Tuning a nanobody against phosphoribosylglycinamide formyltransferase

The target is phosphoribosylglycinamide formyltransferase from Campylobacterales: MVVKKLAVLFSGSGSNLEAILQKLHGKVFGETKIEVVLTLSNKADAGGIAKAAKFGLQSVILNHKDFASREEFDAALVREIEKSGAELTVLAGFMRILTPVFTSRVRAINLHPSLLPLFKGAHA

The starting nanobody, numbered sequentially like the target, is: QVKLEESGGGSVQTGGSLRLTCAASGRTLGINIVGWFRQAPGKEREFVSGITWNGGVLGYADSVKGRFTISRDNAKNTVDLQMNSLKPEDTAIYYCAAKVMIEDGDDDKEKDYWGQGTQVTVSS

Here is the predicted structure of the unmutated complex.
Amino acid sequence: MVVKKLAVLFSGSGSNLEAILQKLHGKVFGETKIEVVLTLSNKADAGGIAKAAKFGLQSVILNHKDFASREEFDAALVREIEKSGAELTVLAGFMRILTPVFTSRVRAINLHPSLLPLFKGAHA
Amino acid sequence: QVKLEESGGGSVQTGGSLRLTCAASGRTLGINIVGWFRQAPGKEREFVSGITWNGGVLGYADSVKGRFTISRDNAKNTVDLQMNSLKPEDTAIYYCAAKVMIEDGDDDKEKDYWGQGTQVTVSS
């Protein structure tokens, strides 16, 4: 049994976070168990915090406004992710531009809710 | 600001191939998703394919599956659409679009950018 540890970063309502928790957290797929070990928001009022709490996960809150630079905020993100033991980080509606401080040290993927939503200015 | 430029369009006979390139320039740090869209005369603009900036393919419209391949070249800041087995129904203006995280005061937000389009014409 191999455990794959995930971190999930979000800024808002946490609909994608909730889907990850419902469908993946604590589940076994073949010989792999998926475990979310960190949920983190840059917004203290993000609705995803309550959603994570329903699954027994207390979210870490790192408000980007408390840091002097993007690089210092990103370093704090990396420290929390490394402390959690996560092997893959899922950006689930995380509304921050990430610098090489983060991108060079963290394996991350963006989660998108559908194949592609319409871009603004491109309707019918 | 991010600027998107399409190239590689042109005329080809049914069964032929074309490769479209979307070149991103300017402040590319915040690019998240790049997509290809197309608009035939008298029709609504439709999704063709999408890819994350780190190379994760998001999907294809049913009408192009198995014939079109989207890919990203990290070294060149480009996203390509390889179009094989072209049909007259593929005739359209093809647009590149990107979802880009940009600064907005103390917060960041996502904004859509569009290229000007490149014509693809497939003759019988």

All structures and binding effects here are predictions from modelled interfaces, not measurements.

Is binding to the target preserved in the p.Asn54Phe variant? Preserved and improved, the prediction says. In the binder's CDR2, Asn54 has no stable partner, whereas Phe54 rests against target Ile109. The ring probably buries hydrophobic surface that the small amide leaves uncovered. This becomes the best design so far.

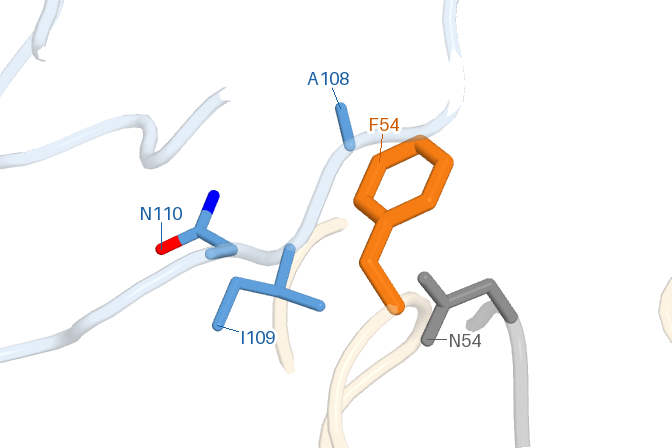
The p.Asn54Phe site, with the old side chain gray, the new one orange, and target Ala108, Ile109 and Asn110 blue. Here and below, any dashes link polar atoms that lie close in one sampled model; the text follows the consensus of the predictions, so the two can differ.

Would p.Leu29Pro + p.Asn32Leu + p.Phe54Asp + p.Glu103Gln be a step backward for this binder? No, in the prediction it is more like standing still, so it is not kept. Binder positions 29, 32 and 54 let go of target Ile97, Asn110 (only a faint contact) and Ile109, respectively. Position 103 trades its salt bridge with target Arg70 for a hydrogen bond. Binder Glu110 gains packing against target Met95, but the contacts do not fully explain the tie.

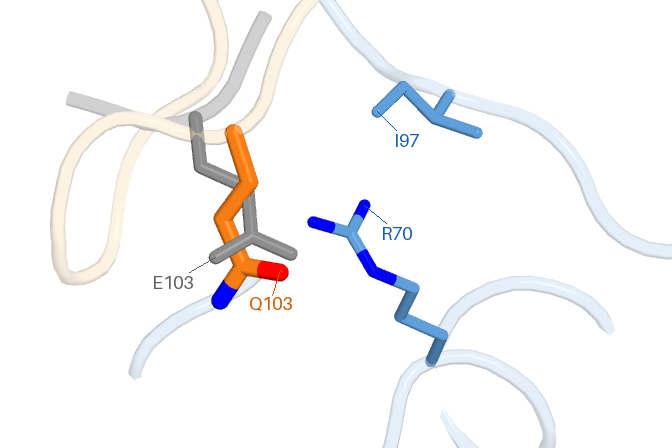
The p.Glu103Gln site with target Arg70 and Ile97.

Does the nanobody bind better with p.Ala97Val + p.Lys99Thr + p.Asp106Trp + p.Asp112Leu? No, predicted binding is far worse. Beforehand, binder Ala97, Lys99 and Asp112 all press against target Phe119, while binder Asp106 lies against target Lys65. The variant cannot be placed reliably on the target. Reshaping the cradle around Phe119 is a plausible cause, though no single mutation can be blamed.

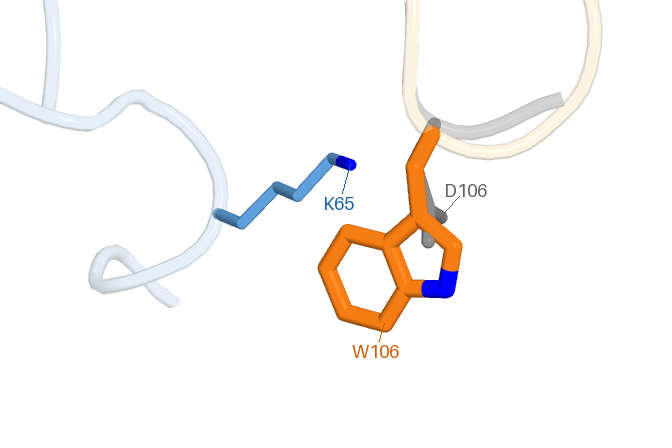
The p.Asp106Trp site with target Lys65.

Suppose your budget covers only variants that improve binding. Does p.Gly35Phe + p.Lys109Gly qualify? It doesn't; predicted binding drops sharply. Binder Gly35 and Lys109 only graze target Phe119 and Met95, respectively, yet the variant has no dependable bound structure. A ring may not fit where glycine sat, or the new glycine may loosen CDR3.

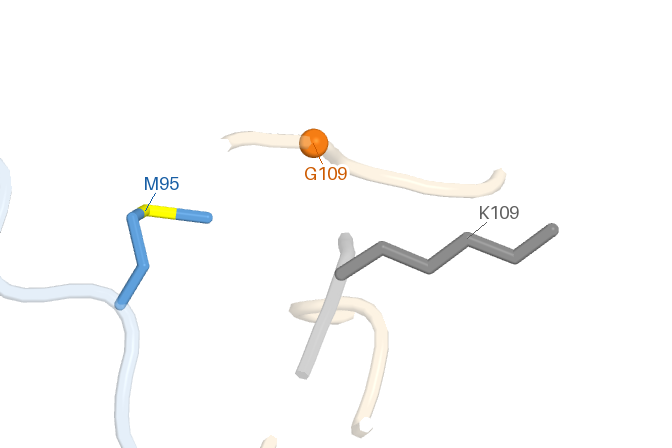
The p.Lys109Gly site with target Met95.

Is binding preserved with p.Phe54Lys? No, it is predicted to be reduced. The lysine fails to keep the ring's contact with target Ile109, and binder Leu29 also slips off target Ile97. A flexible, charged side chain seems a poor substitute beside the hydrophobic Ile109, and Phe54 stays.

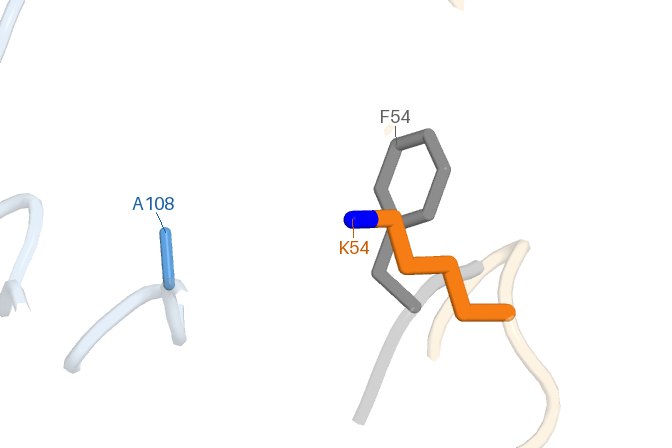
The p.Phe54Lys site with target Ala108, the old binder laid onto the new pose.

Would p.Asp107Gln be a step backward? Yes, modelled binding worsens greatly. Asp107, in the binder's CDR3, forms salt bridges with target Lys43 and Lys65 and a hydrogen bond with target His64. With glutamine, no trustworthy arrangement emerges. Glutamine can still hydrogen-bond but is longer and neutral, which suggests that this basic patch needs a short, negatively charged partner.

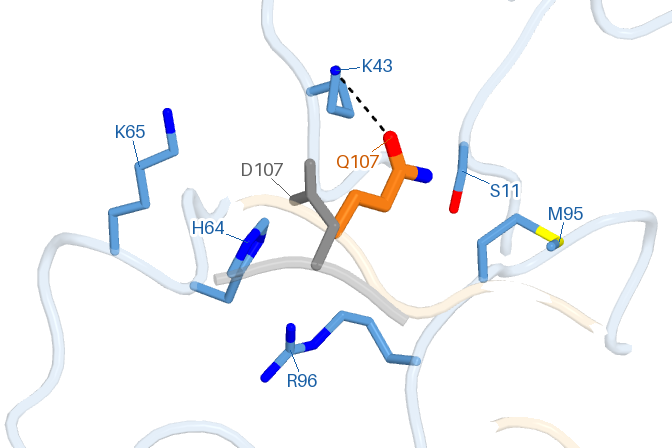
The p.Asp107Gln site with target residues including Lys43, His64 and Lys65.

Does the nanobody bind better with p.Glu103Gln + p.Lys109Arg? No, it is predicted to bind about the same, and neither mutation is kept. Binder Gln103 again replaces the salt bridge to target Arg70 with a hydrogen bond, and binder position 109 loses its glancing contact with target Met95. Salt bridges apparently differ in worth, and this one looks dispensable.

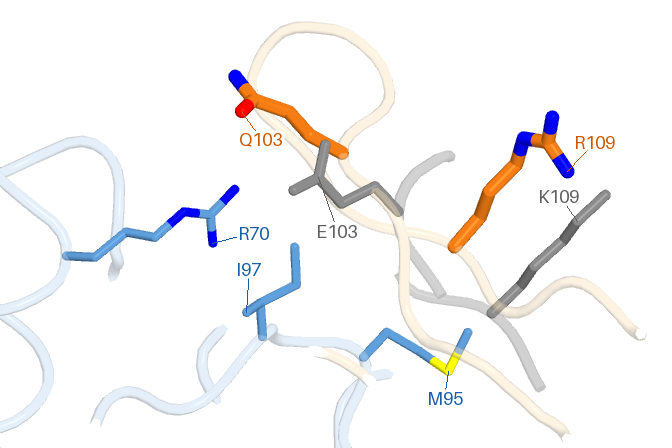
The p.Glu103Gln + p.Lys109Arg sites with target Arg70, Met95 and Ile97.

If only improvements are worth paying for, does p.Lys99Gly + p.Ile102Phe qualify? It doesn't; computed binding falls steeply. In the best design so far, binder Lys99 leans on target Phe119 and binder Ile102 brushes target Ile97. The variant's placement is uncertain. Lysine's long carbon chain can pack against a ring, so glycine may leave a gap, although added bulk at 102 could also hurt.

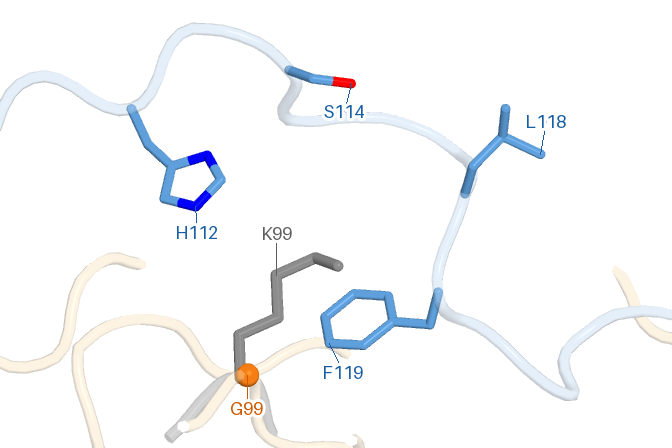
The p.Lys99Gly site with target His112, Ser114, Leu118 and Phe119, the variant laid onto the earlier design's pose.

Is binding preserved in the p.Leu29Phe variant? No, the prediction is that it weakens. Leu29, in the binder's CDR1, sits against target Ile97, and with phenylalanine the complex is too uncertain to read. Both residues are hydrophobic, so the ring's size or shape is the likelier problem.

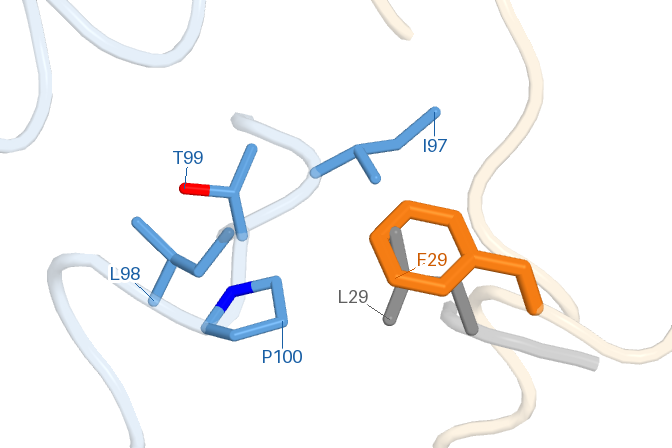
The p.Leu29Phe site with target Ile97, Leu98, Thr99 and Pro100.

Would p.Asp108Thr set this binder back? Yes, expected binding is much poorer. Binder Asp108 makes salt bridges with target Arg70 and Arg96, nestles against target Arg96 and Ile97, and hydrogen-bonds to the Ile97 backbone. The variant finds no convincing fit, probably because neutral, branched threonine cannot sustain this network.

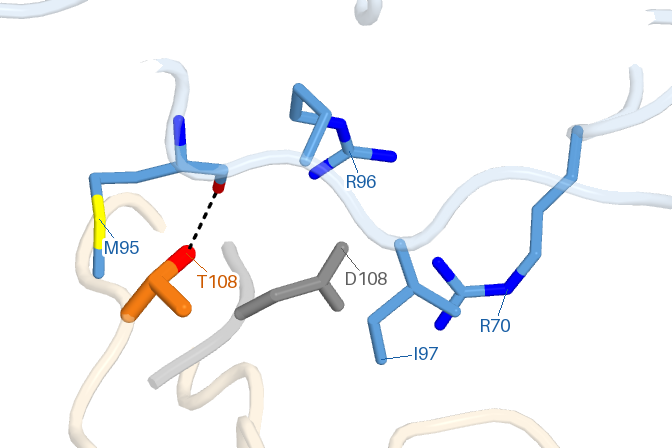
The p.Asp108Thr site with target Arg70, Met95, Arg96 and Ile97.

Does the nanobody bind better with p.Ile33Val + p.Phe54Asn + p.Lys99Leu + p.Asp112Asn? No, it is predicted to bind worse. Before the change, binder Ile33 meets target His112, binder Phe54 meets target Ile109, and binder Lys99 and Asp112 meet target Phe119. Asp112 also hydrogen-bonds to the backbone of target Lys120. The new contacts cannot be assigned reliably. Undoing the earlier gain at 54 may contribute, but the effects are not separable.

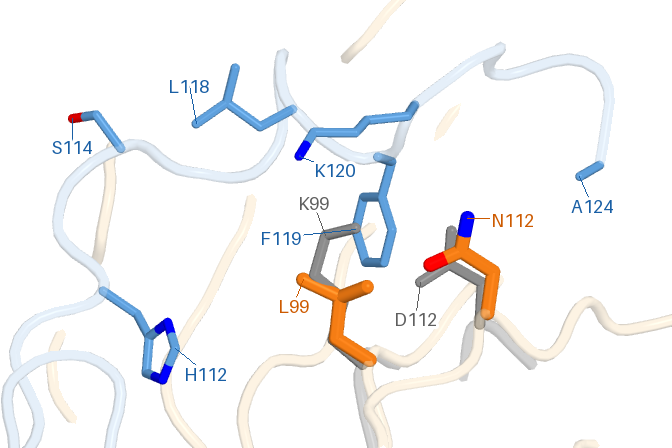
The p.Lys99Leu + p.Asp112Asn sites with target residues including His112, Phe119 and Lys120.

On a budget reserved for improvements, does p.Leu58Lys qualify? It qualifies; predicted binding goes up. In the binder's CDR2, Leu58 contacts target Leu115, whereas Lys58 has no lasting partner. Nearby, however, binder Phe54 and Gly55 gain backbone-to-backbone hydrogen bonds with target Asn110 and Ala108, respectively. The benefit seems indirect, with the loop settling along the target's strand. Lys58 joins Phe54 in the best design so far.

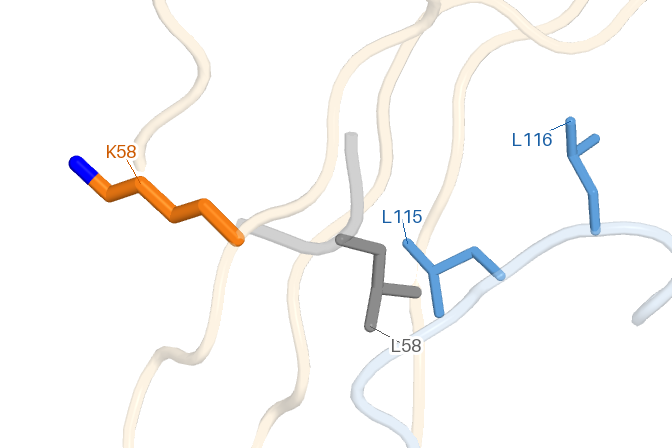
The p.Leu58Lys site with target Leu115 and Leu116.

Is binding preserved with p.Ile33Val + p.Glu110Met? Preserved and improved, as modelled. Binder Ile33 lies against target His112 and Leu115, while the smaller Val33 meets target Leu116 instead. Its neighbour Asn32 gains a backbone hydrogen bond to target Asn110. Binder position 110 only skims target Met95, before and after. CDR1 may be better seated, but the credit belongs to the pair, and both are carried forward.

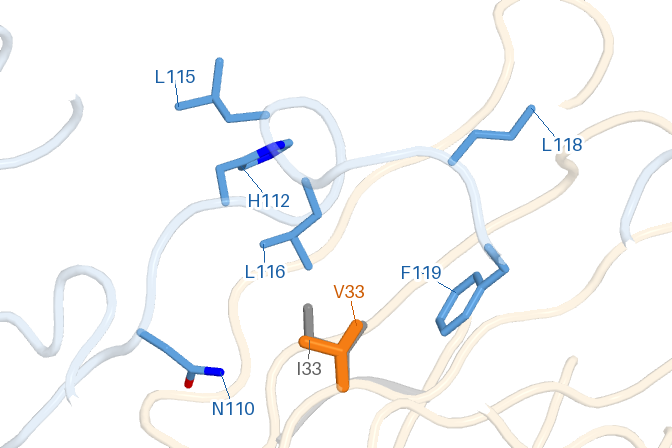
The p.Ile33Val site with target residues including Asn110, His112, Leu115 and Leu116.

Would p.Glu103Pro be a step backward? No, predicted binding more or less stands still, and the best design so far is unchanged. Binder position 103 gives up its salt bridge with target Arg70 and rests against target Ile97 instead. The nonpolar contact may offset whatever the charge supplied.

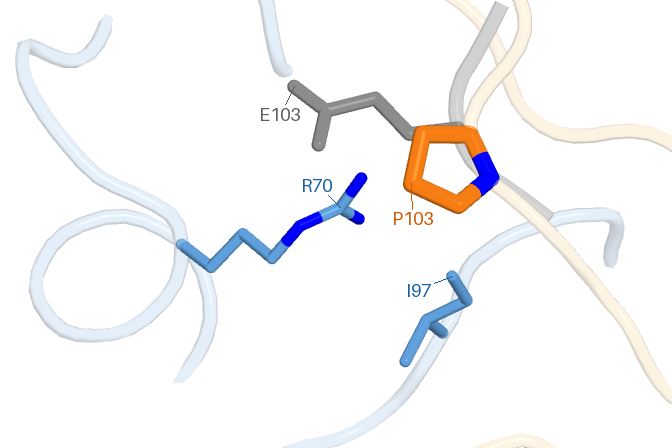
The p.Glu103Pro site with target Arg70 and Ile97.

With funds only for improvements, does p.Leu29Asp + p.Val57Ile + p.Ile102Val + p.Glu103Pro qualify? It does; computed binding rises, and all four mutations are kept. Binder Val57 hardly reaches target Asn110, whereas the longer Ile57 packs against target Ile109. Binder Asp29 retains contact with target Ile97, Val102 still just brushes it, and Pro103 again gains it in place of the Arg70 salt bridge. Elsewhere, binder Met110 settles onto target Met95, while binder Gly55 loses its hydrogen bond to target Ala108. Extra nonpolar packing may explain the gain, which p.Glu103Pro alone does not deliver.

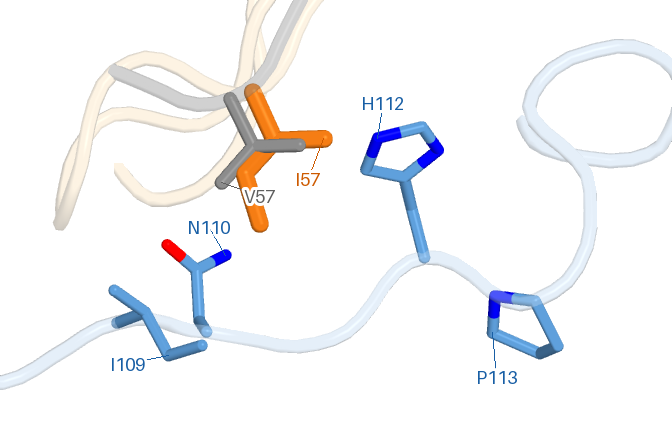
The p.Val57Ile site with target Ile109, Asn110, His112 and Pro113.

This is the best design overall, predicted to bind far better than the start through a confidently modelled interface: QVKLEESGGGSVQTGGSLRLTCAASGRTDGINVVGWFRQAPGKEREFVSGITWFGGIKGYADSVKGRFTISRDNAKNTVDLQMNSLKPEDTAIYYCAAKVMVPDGDDDKMKDYWGQGTQVTVSS

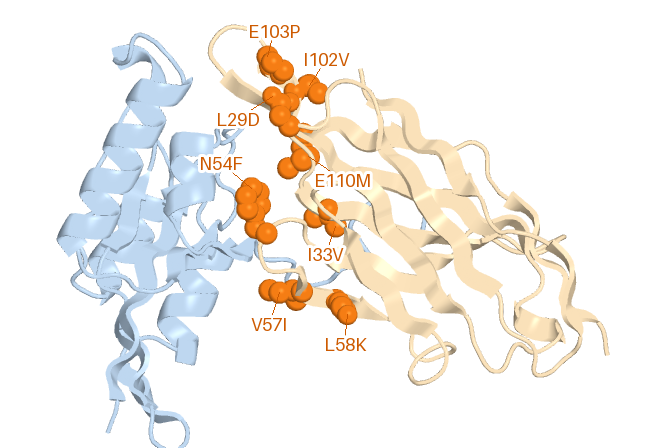
The final complex, with the target pale blue, the binder pale orange and side chains that differ from the start as orange spheres.

What does this target want from a binder? The predictions favor short acidic side chains at binder positions 107 and 108, facing target Lys43, His64, Arg70 and Arg96. They favor phenylalanine at binder 54, which ends up among target Leu91, Leu98, Thr103 and Ile109 and pairs its backbone with target Asn110. Lysine is preferred to leucine at binder 58, apparently because it helps that pairing. The favored design also keeps binder Phe37, Ala97, Lys99, Asp112 and Trp114 around target Phe119, and lays nonpolar Met101, Pro103 and Met110 over the target's Met95 to Ile97 stretch. Binder position 103 tolerates glutamate, glutamine or proline.

The predictions argue against neutral replacements at binder 107 or 108, lysine at 54 and phenylalanine at 29. They also discourage disturbing the cradle around target Phe119, although that evidence comes only from combined mutations.